The target was a peptidase A2 domain-containing protein from the spider Araneus ventricosus. Its site combined hydrophobic strands and loops with a loop bearing two aspartates, and the binder was a nanobody.

Target sequence: MAADVKGQNNCRLVIHDRPSGLNFLVDTGADISVVPPSSAERCKPKSLLNLLAANGTKINTYGTRNLSLNIGLRRIFPWSFIIADVSRPILGADFLTHYGIIIDFKSKCLKDQQTTLTSTGKISTDNTP

Starting nanobody: EVQLLESGGGLVQPGGSLRLSCAASGFTFSSSTMSWVRQAPGKGPEWVSAIRGRDGATDYADSVKGRFTISRDNSKNTLYLQMNSLRAEDTAVYYCAKLGVEGPRIKLYRGQGTLVTVSS

The predicted pose of the binder on its target:
């Protein structure tokens, strides 16, 4: 559940994936992990998995992209991301719960419950597009 | 409130068939794009198929094309997945699903799933 009770400029954790170069916003309030399309992916036929925004606007999708994340936890995390017209990559609850990863905003890190290792990210104060 | 209830799973031999059903309520089913998602043990979710509401257009993952058929009955608020020529790699929990968007967030509405086991 997204707890947006304090307004628009909530602090958020961003974590870097070495192989893709993507900087993921870690968001437990997002049920599904997503990535924006590349130029090549945008040219492909749109997927029928249409998404409705809260205001009724649909978000296009372009299939899935398989990535093997290296996010500083000394293991690789394969995951199939939905490619969608979103402004930034999002690492959501589906990924986090599957691998047993929790967020520690105080320490600015992801914590791997399986290995007890941590990976330090950055705190973003940007408003969510 | 969105409610989705899957049924029809079971144990089946390779090459066999099963038909899954999903009873839907709490939203306008006829206008909603509906999906099947599966999750094999220890693996991430895999999007299997989708069907658009009003025109019934369909799409399939390459791994199931030609073997699986998604359909819907808007008068019964029911989504179906006919699975033919089943293989061991089709073993998974199958979820009836609907995606939504809340701001930048993607929300998943799904049931508890129905287990399909393909084993010789």
């Amino acid at each position: 559940m997204a707890a947006d009770v304090k307004g628009q400029n909530n602090c958020r954790l961003v974590i870097h994936d070495r192989p893709s170069g993507l900087n993921f916003l870690v968001d437990t309030g997002a049920d599904i992990s997503v990535v924006p399309p590349s130029s090549a992916e945008r040219c492909k036929p749109k997927s029928l998995l249409n998404l409705l925004a809260a205001n009724g606007t649909k978000i296009n999708t372009y299939g899935t992209r398989n990535l093997s994340l290296n996010i500083g936890l000394r293991r690789i995390f394969p995951w199939s991301f939905i490619i969608a017209d979103v402004s930034r990559p999002i690492l959501g609850a589906d990924f986090l719960t599957h691998y047993g990863i929790i967020i520690d905003f105080k320490s600015k890190c992801l914590k791997d419950q399986q290995t007890t290792l941590t990976s330090t990210g950055k705190i973003s104060t940007d408003n969510t597009p | 409130e969105v409610q989705l209830l899957e049924s029809g799973g079971g144990l089946v031999q390779p090459g066999g068939s099963l038909r899954l059903s999903c009873a839907a309520s709490g939203f306008t089913f006829s206008s909603s794009t509906m999906s099947w998602v599966r999750q094999a043990p220890g693996k991430g979710p895999e999007w299997v198929s989708a069907i658009r509401g009003r025109d019934g257009a369909t799409d399939y993952a390459d791994s199931v094309k030609g073997r699986f058929t998604i359909s819907r009955d808007n008068s019964k608020n029911t989504l179906y997945l006919q699975m033919n020529s089943l293989r061991a790699e089709d073993t998974a929990v199958y979820y009836c699903a609907k995606l939504g968007v809340e701001g930048p967030r993607i929300k998943l509405y799904r049931g508890q799933g129905t287990l399909v086991t393909v084993s010789s």

Numbering runs sequentially along each chain, not by an antibody scheme, and residues are the binder's unless marked as the target's. All structures and outcomes were computed, not measured.

Initially, CDR3 lay along target Asp27 to Ile32 and reached target Leu51 and its neighbours. CDR2 met target Leu48 and Leu49. From the framework, Pro45 rested on target Trp79, and Trp47 on target Leu49 and Ile82.

## Mutant 1: R52H and R105H

Arg52 in CDR2 only grazed target Leu48 and Asn50, while Arg105 in CDR3 lay against target Gly29 and Ala30 and formed a salt bridge with target Asp27. With histidine at both, predicted affinity was lower, and the start remained the incumbent. The mutant could not be placed confidently. Histidine, shorter and mostly neutral, probably could not sustain the bridge, though neither edit was tested alone.

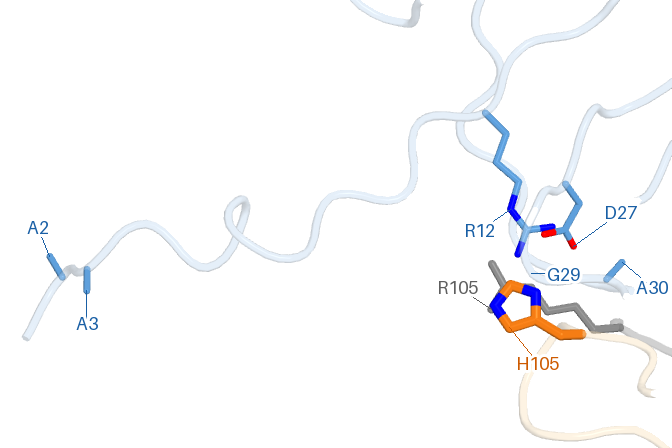
R105H near target Asp27, Gly29 and Ala30, with the old side chain gray, the new one orange and target residues blue. Here and below, any dashes link polar atoms that lie close in one sampled model; the text counts only contacts that most of the models share.

## Mutant 2: G103S and K107R

In CDR3, Gly103 had no consistent partner, whereas Lys107 bridged to target Asp31 and hydrogen-bonded to the backbone of target Gly29. Predicted affinity came out lower, with no reliable binding mode. Arginine kept the charge, so either its broader tip fitted poorly or the loop may have needed glycine's flexibility.

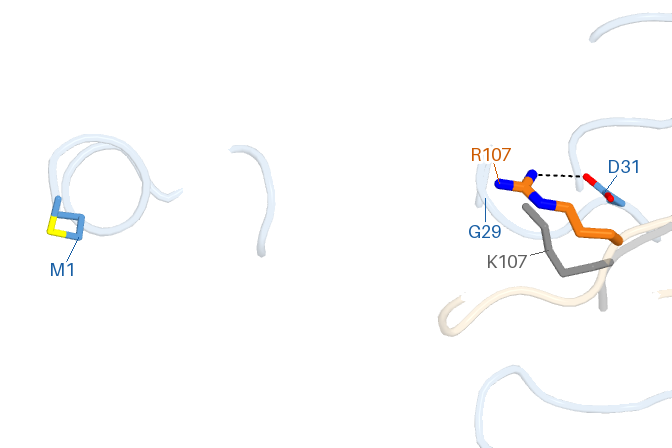
K107R beside target Gly29 and Asp31.

## Mutant 3: V101Y and I106P

Val101 in CDR3 touched target Leu51, Ala53 and Ile59, with backbone hydrogen bonds to target Leu52 and Ala54. Ile106 touched target Ile32 and Leu51 and paired its backbone with target Asp31. Predicted affinity was far higher, and this mutant became the incumbent.

Tyr101 kept valine's packing partners and added target Leu52, retaining that backbone bond but not the one to target Ala54. Pro106 preserved isoleucine's contacts and added target Ala30 and Val34. Elsewhere, Leu99 gained target Leu49, and Leu108 stopped packing against target Asp31. Proline can still accept a hydrogen bond at its carbonyl and may have stiffened the loop favourably, while tyrosine offered more surface. Their contributions could not be separated.

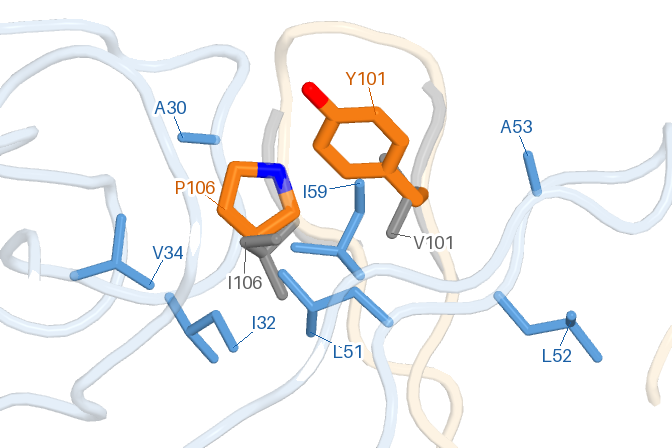
I106P and V101Y among target Ala30, Ile32, Val34, Leu51, Leu52 and Ile59.

## Mutant 4: R105Y and P106M

Arg105 held the bridge to target Asp27, and Pro106 sat against target Ala30, Ile32, Val34 and Leu51. Replacing them gave lower predicted affinity than the incumbent's. The nanobody docked differently, with Tyr105 on target Asn66 and Met106 on target Thr64 and Ile82, its backbone bonding to target Ser80. Losing both charge and ring probably released CDR3 from the aspartate loop.

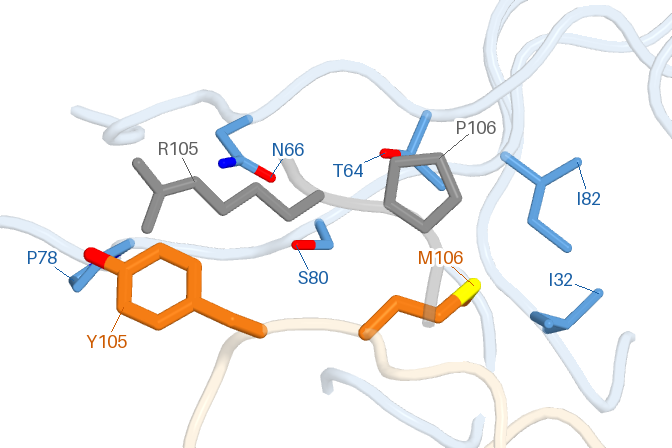
P106M and R105Y, with the binders overlaid, near target Thr64, Asn66, Ser80 and Ile82.

## Mutant 5: G100K and P106K

Gly100 in CDR3 brushed target Leu51 and Leu52, and Pro106 occupied the patch around target Ile32 and Val34. The two lysines left predicted affinity far lower, and no convincing complex emerged. A charge on that nonpolar patch was likely costly, and position 100 may have lacked room.

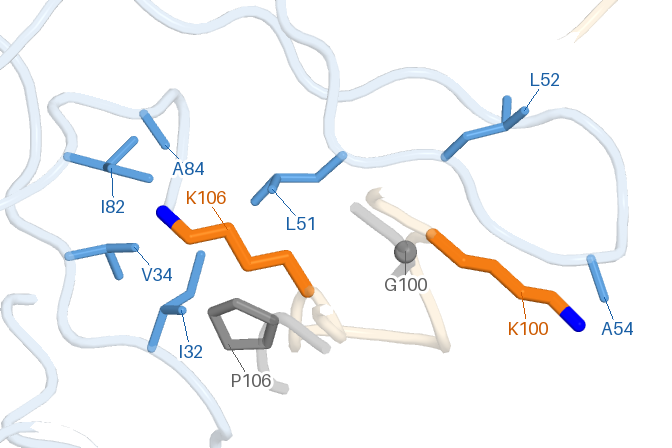
P106K and G100K overlaid on the incumbent's pose, near target Ile32, Val34, Leu51 and Leu52.

## Mutant 6: D59N and G100K

Asp59 in CDR2 leaned on target Leu48, while Gly100 skimmed target Leu51 and Leu52. Predicted affinity was far lower, and the placement was uncertain. Since Pro106 was intact this time, suspicion fell on Lys100, although removing the charge of Asp59 could also have mattered.

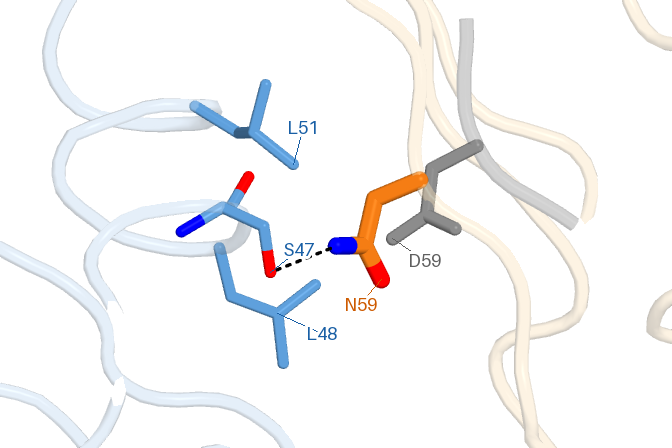
D59N near target Ser47, Leu48 and Leu51.

## Mutant 7: G100S and K107N

Gly100 made only glancing contact, but Lys107 engaged both target Asp31 and the backbone of target Gly29. This pair had far lower predicted affinity and no dependable pose. Asparagine cannot form a salt bridge, which offered one explanation. Even a small side chain at position 100 might also have disturbed the loop.

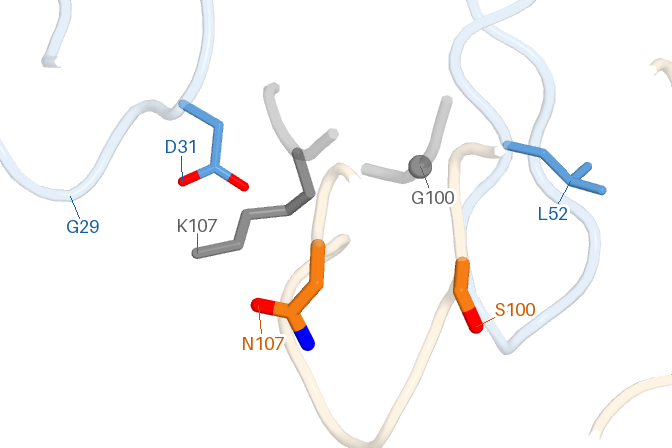
K107N and G100S overlaid on the incumbent's pose, with target Gly29, Asp31 and Leu52.

## Mutant 8: Y101W and L108S

Tyr101 covered target Leu51, Leu52, Ala53 and Ile59. Leu108 in CDR3 touched target Ile32, and its backbone bonded to target Asp31. Predicted affinity ended far lower, without a trustworthy arrangement. Serine probably gave up useful hydrophobic cover, and tryptophan may have been too large for tyrosine's place.

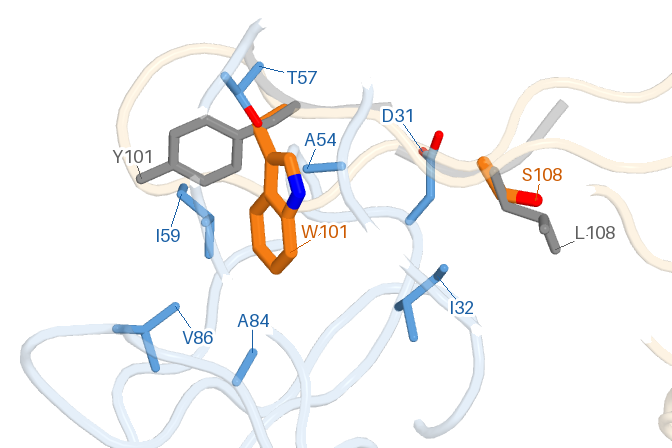
Y101W and L108S with target Asp31, Ile32, Ile59 and Val86.

## Mutant 9: L99Y and P106G

Leu99 in CDR3 lay against target Leu49 and Leu51, and Pro106 paired with the backbone of target Asp31 amid nonpolar contacts. The result was lower predicted affinity. In a different pose, Tyr99 met target Leu49 and Ile82, while Gly106 made only a backbone bond to target Ser80. Glycine presumably sacrificed both rigidity and packing, and tyrosine's bulk may have encouraged the move.

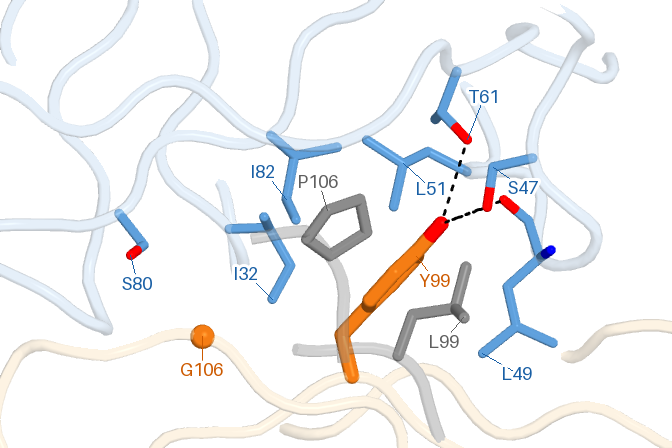
L99Y and P106G, with the binders overlaid, near target Leu49, Leu51, Ser80 and Ile82.

## Mutant 10: Y101V and R105K

Tyr101, here returned to valine, sat on the patch around target Leu51 and Ile59, and Arg105 paired with target Asp27. Predicted affinity was far lower, and the docking was unresolved. The reversion may have undone part of the earlier gain. Valine had supported a pose in the starting design, however, so lysine may also have been a poor substitute for arginine's longer, forked side chain.

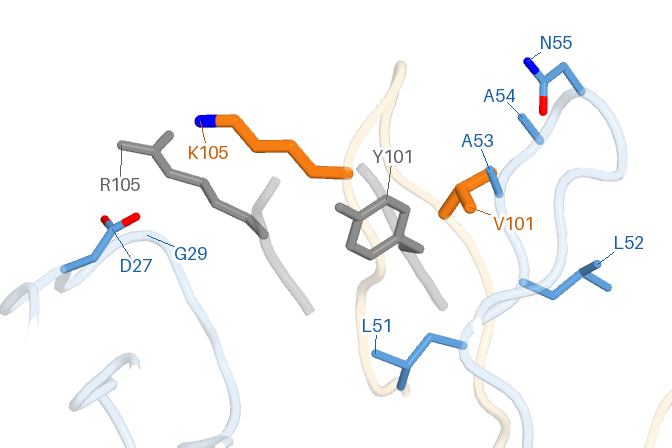
Y101V and R105K overlaid on the incumbent's pose, with target Asp27, Gly29, Leu51 and Ala53.

## Mutant 11: A50V and P104G

Ala50 in CDR2 touched target Leu48 and Leu49, and Pro104 in CDR3 touched target Pro129. Predicted affinity was higher, so both edits joined Tyr101 and Pro106 in the new incumbent.

Val50 met the same two leucines, while Gly104 only skimmed target Ile90 and Pro129. Contacts appeared between Ala57 and target Leu48, Leu99 and target Ile32, and Tyr101 and target Val86. Valine plausibly filled the space by the leucines better, and glycine may have let CDR3 settle closer, but either could have supplied the gain.

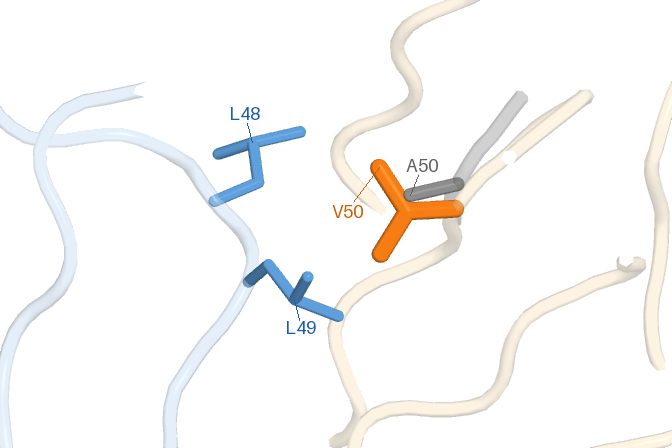
A50V beside target Leu48 and Leu49.

## Mutant 12: V50T and L99D

Val50 rested on target Leu48 and Leu49, and Leu99 nestled among target Ile32, Leu49 and Leu51. Against the new incumbent, predicted affinity was far lower, with no credible pose. Both edits brought polar groups to a greasy surface, and stripping water from aspartate was probably the greater cost.

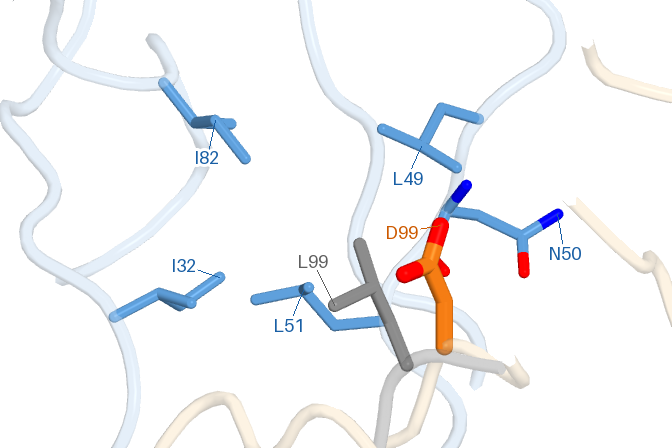
L99D overlaid on the incumbent's pose, among target Ile32, Leu49 and Leu51.

## Mutant 13: A57S and Y101T

Ala57 in CDR2 touched target Leu48, while Tyr101 spanned target Leu51, Ala53, Ile59 and Val86. These edits brought far lower predicted affinity and left the orientation in doubt. Threonine was likely too short to cover the ring's patch, and serine may have suited the leucine less than alanine did.

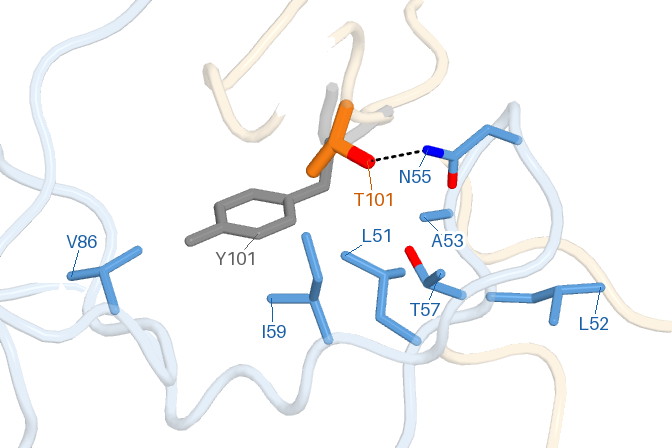
Y101T near target Leu51, Ala53, Ile59 and Val86.

## Mutant 14: S35K and L99N

Ser35 in CDR1 just reached target Leu49, which Leu99 contacted along with target Ile32 and Leu51. Predicted affinity proved far lower, and no clear binding mode remained. Read alongside Asp99, neutral Asn99 suggested that polarity itself was unwelcome there, though a long, charged Lys35 could have done its own damage.

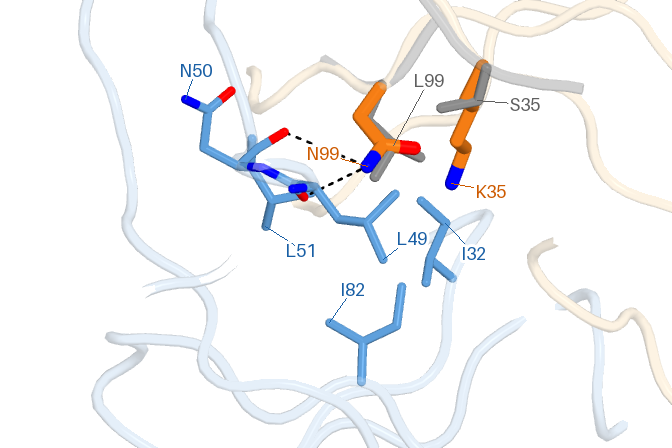
L99N and S35K near target Ile32, Leu49 and Leu51.

## Mutant 15: A57Y and G104F

Ala57 sat against target Leu48, and Gly104 lightly touched target Ile90 and Pro129. With two aromatic rings in their place, predicted affinity was far lower. The pose shifted, leaving Phe104 on target Pro129 and Tyr57 without a steady partner.

Arg52 gained target Tyr62, Pro106 gained target Ile90, and Tyr101 bonded to the backbone of target Asp85. However, Pro45 lost target Trp79, Trp47 lost target Leu49, and Val50 lost target Leu48. The added bulk seemed to tip the nanobody off its hydrophobic footing.

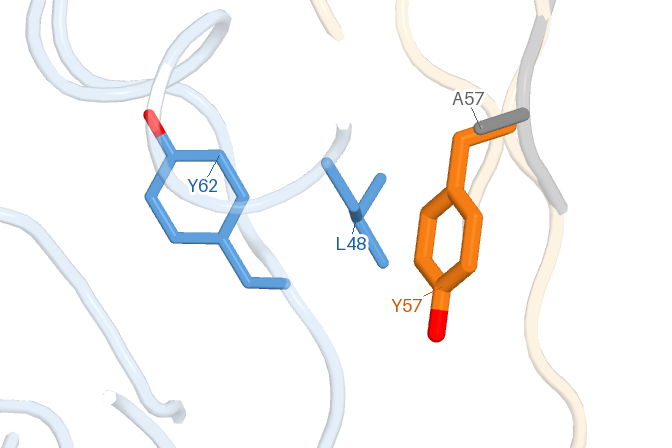
A57Y, with the binders overlaid, near target Leu48 and Tyr62.

## Mutant 16: G104F and P106M

Gly104 bordered target Ile90 and Pro129, and Pro106 fitted against target Ala30, Ile32 and Val34. This combination gave far lower predicted affinity.

Phe104 pressed on both of glycine's neighbours. Met106 touched target Ile32, Val34 and Ile82 and made backbone bonds to target Asp31 and Ile32. Those local contacts did not explain the drop. Further away, Leu99 lost target Ile32 and Leu49, and Tyr101 lost target Val86, suggesting that the larger residues had unseated the rest of CDR3.

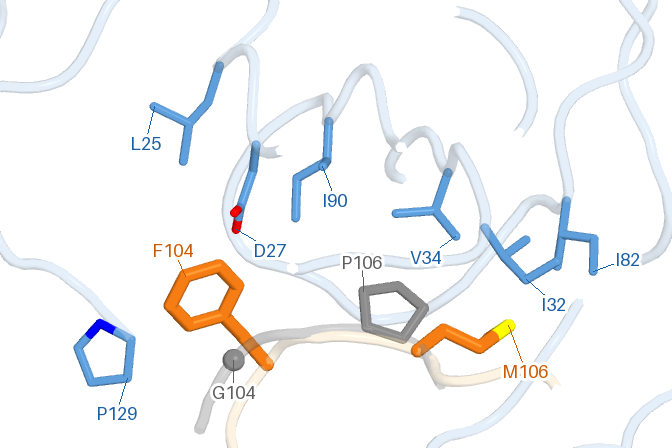
P106M and G104F among target Ile32, Val34, Ile82, Ile90 and Pro129.

## Mutant 17: V50L and R105E

Val50 contacted target Leu48 and Leu49, and Arg105 bridged to target Asp27. Predicted affinity was far lower, and the mutant had no secure placement. Glutamate probably repelled the aspartate, which made it impossible to judge whether the larger Leu50 fitted.

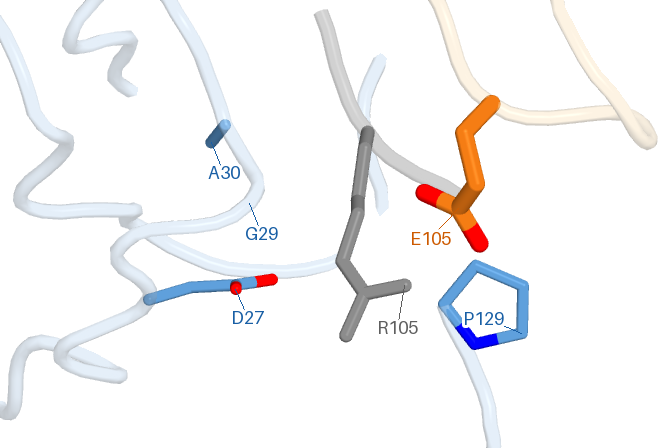
R105E overlaid on the incumbent's pose, near target Asp27, Gly29 and Ala30.

## The final design

Mutant 11 was the best overall, carrying A50V, V101Y, P104G and I106P. Its predicted affinity was far higher than the start's, and its interface was modelled with moderate confidence.

Final nanobody: EVQLLESGGGLVQPGGSLRLSCAASGFTFSSSTMSWVRQAPGKGPEWVSVIRGRDGATDYADSVKGRFTISRDNSKNTLYLQMNSLRAEDTAVYYCAKLGYEGGRPKLYRGQGTLVTVSS

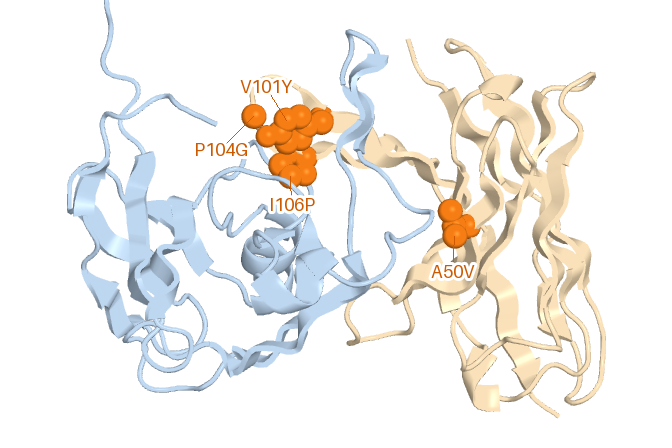
The final complex, with the target pale blue, the binder pale orange and side chains that differ from the start as orange spheres.

## What this target wanted

Because edits came in pairs, preferences at single positions remained inferences. At the aspartate loop, the predictions favoured Arg105 facing target Asp27 and Lys107 facing target Asp31, even over mutants that conserved those charges. Between them they favoured compact, rigid Pro106 against target Ala30, Ile32 and Val34, with a backbone bond to target Asp31.

Elsewhere they favoured hydrophobic side chains of fitting size: Leu99 among target Ile32, Leu49 and Leu51, Leu108 on target Ile32, and the Tyr101 ring across target Leu51, Ala53, Ile59 and Val86. Val50 and Ala57 suited the target's Leu48 and Leu49 patch, supported by framework Pro45 and Trp47.

The predictions favoured keeping glycine at positions 100, 103 and 104. They argued against polar replacements at 50, 99 and 108, a charge at 106, loss of either salt bridge, and bulk at 57 or 104 that added local contacts at the expense of the wider fit.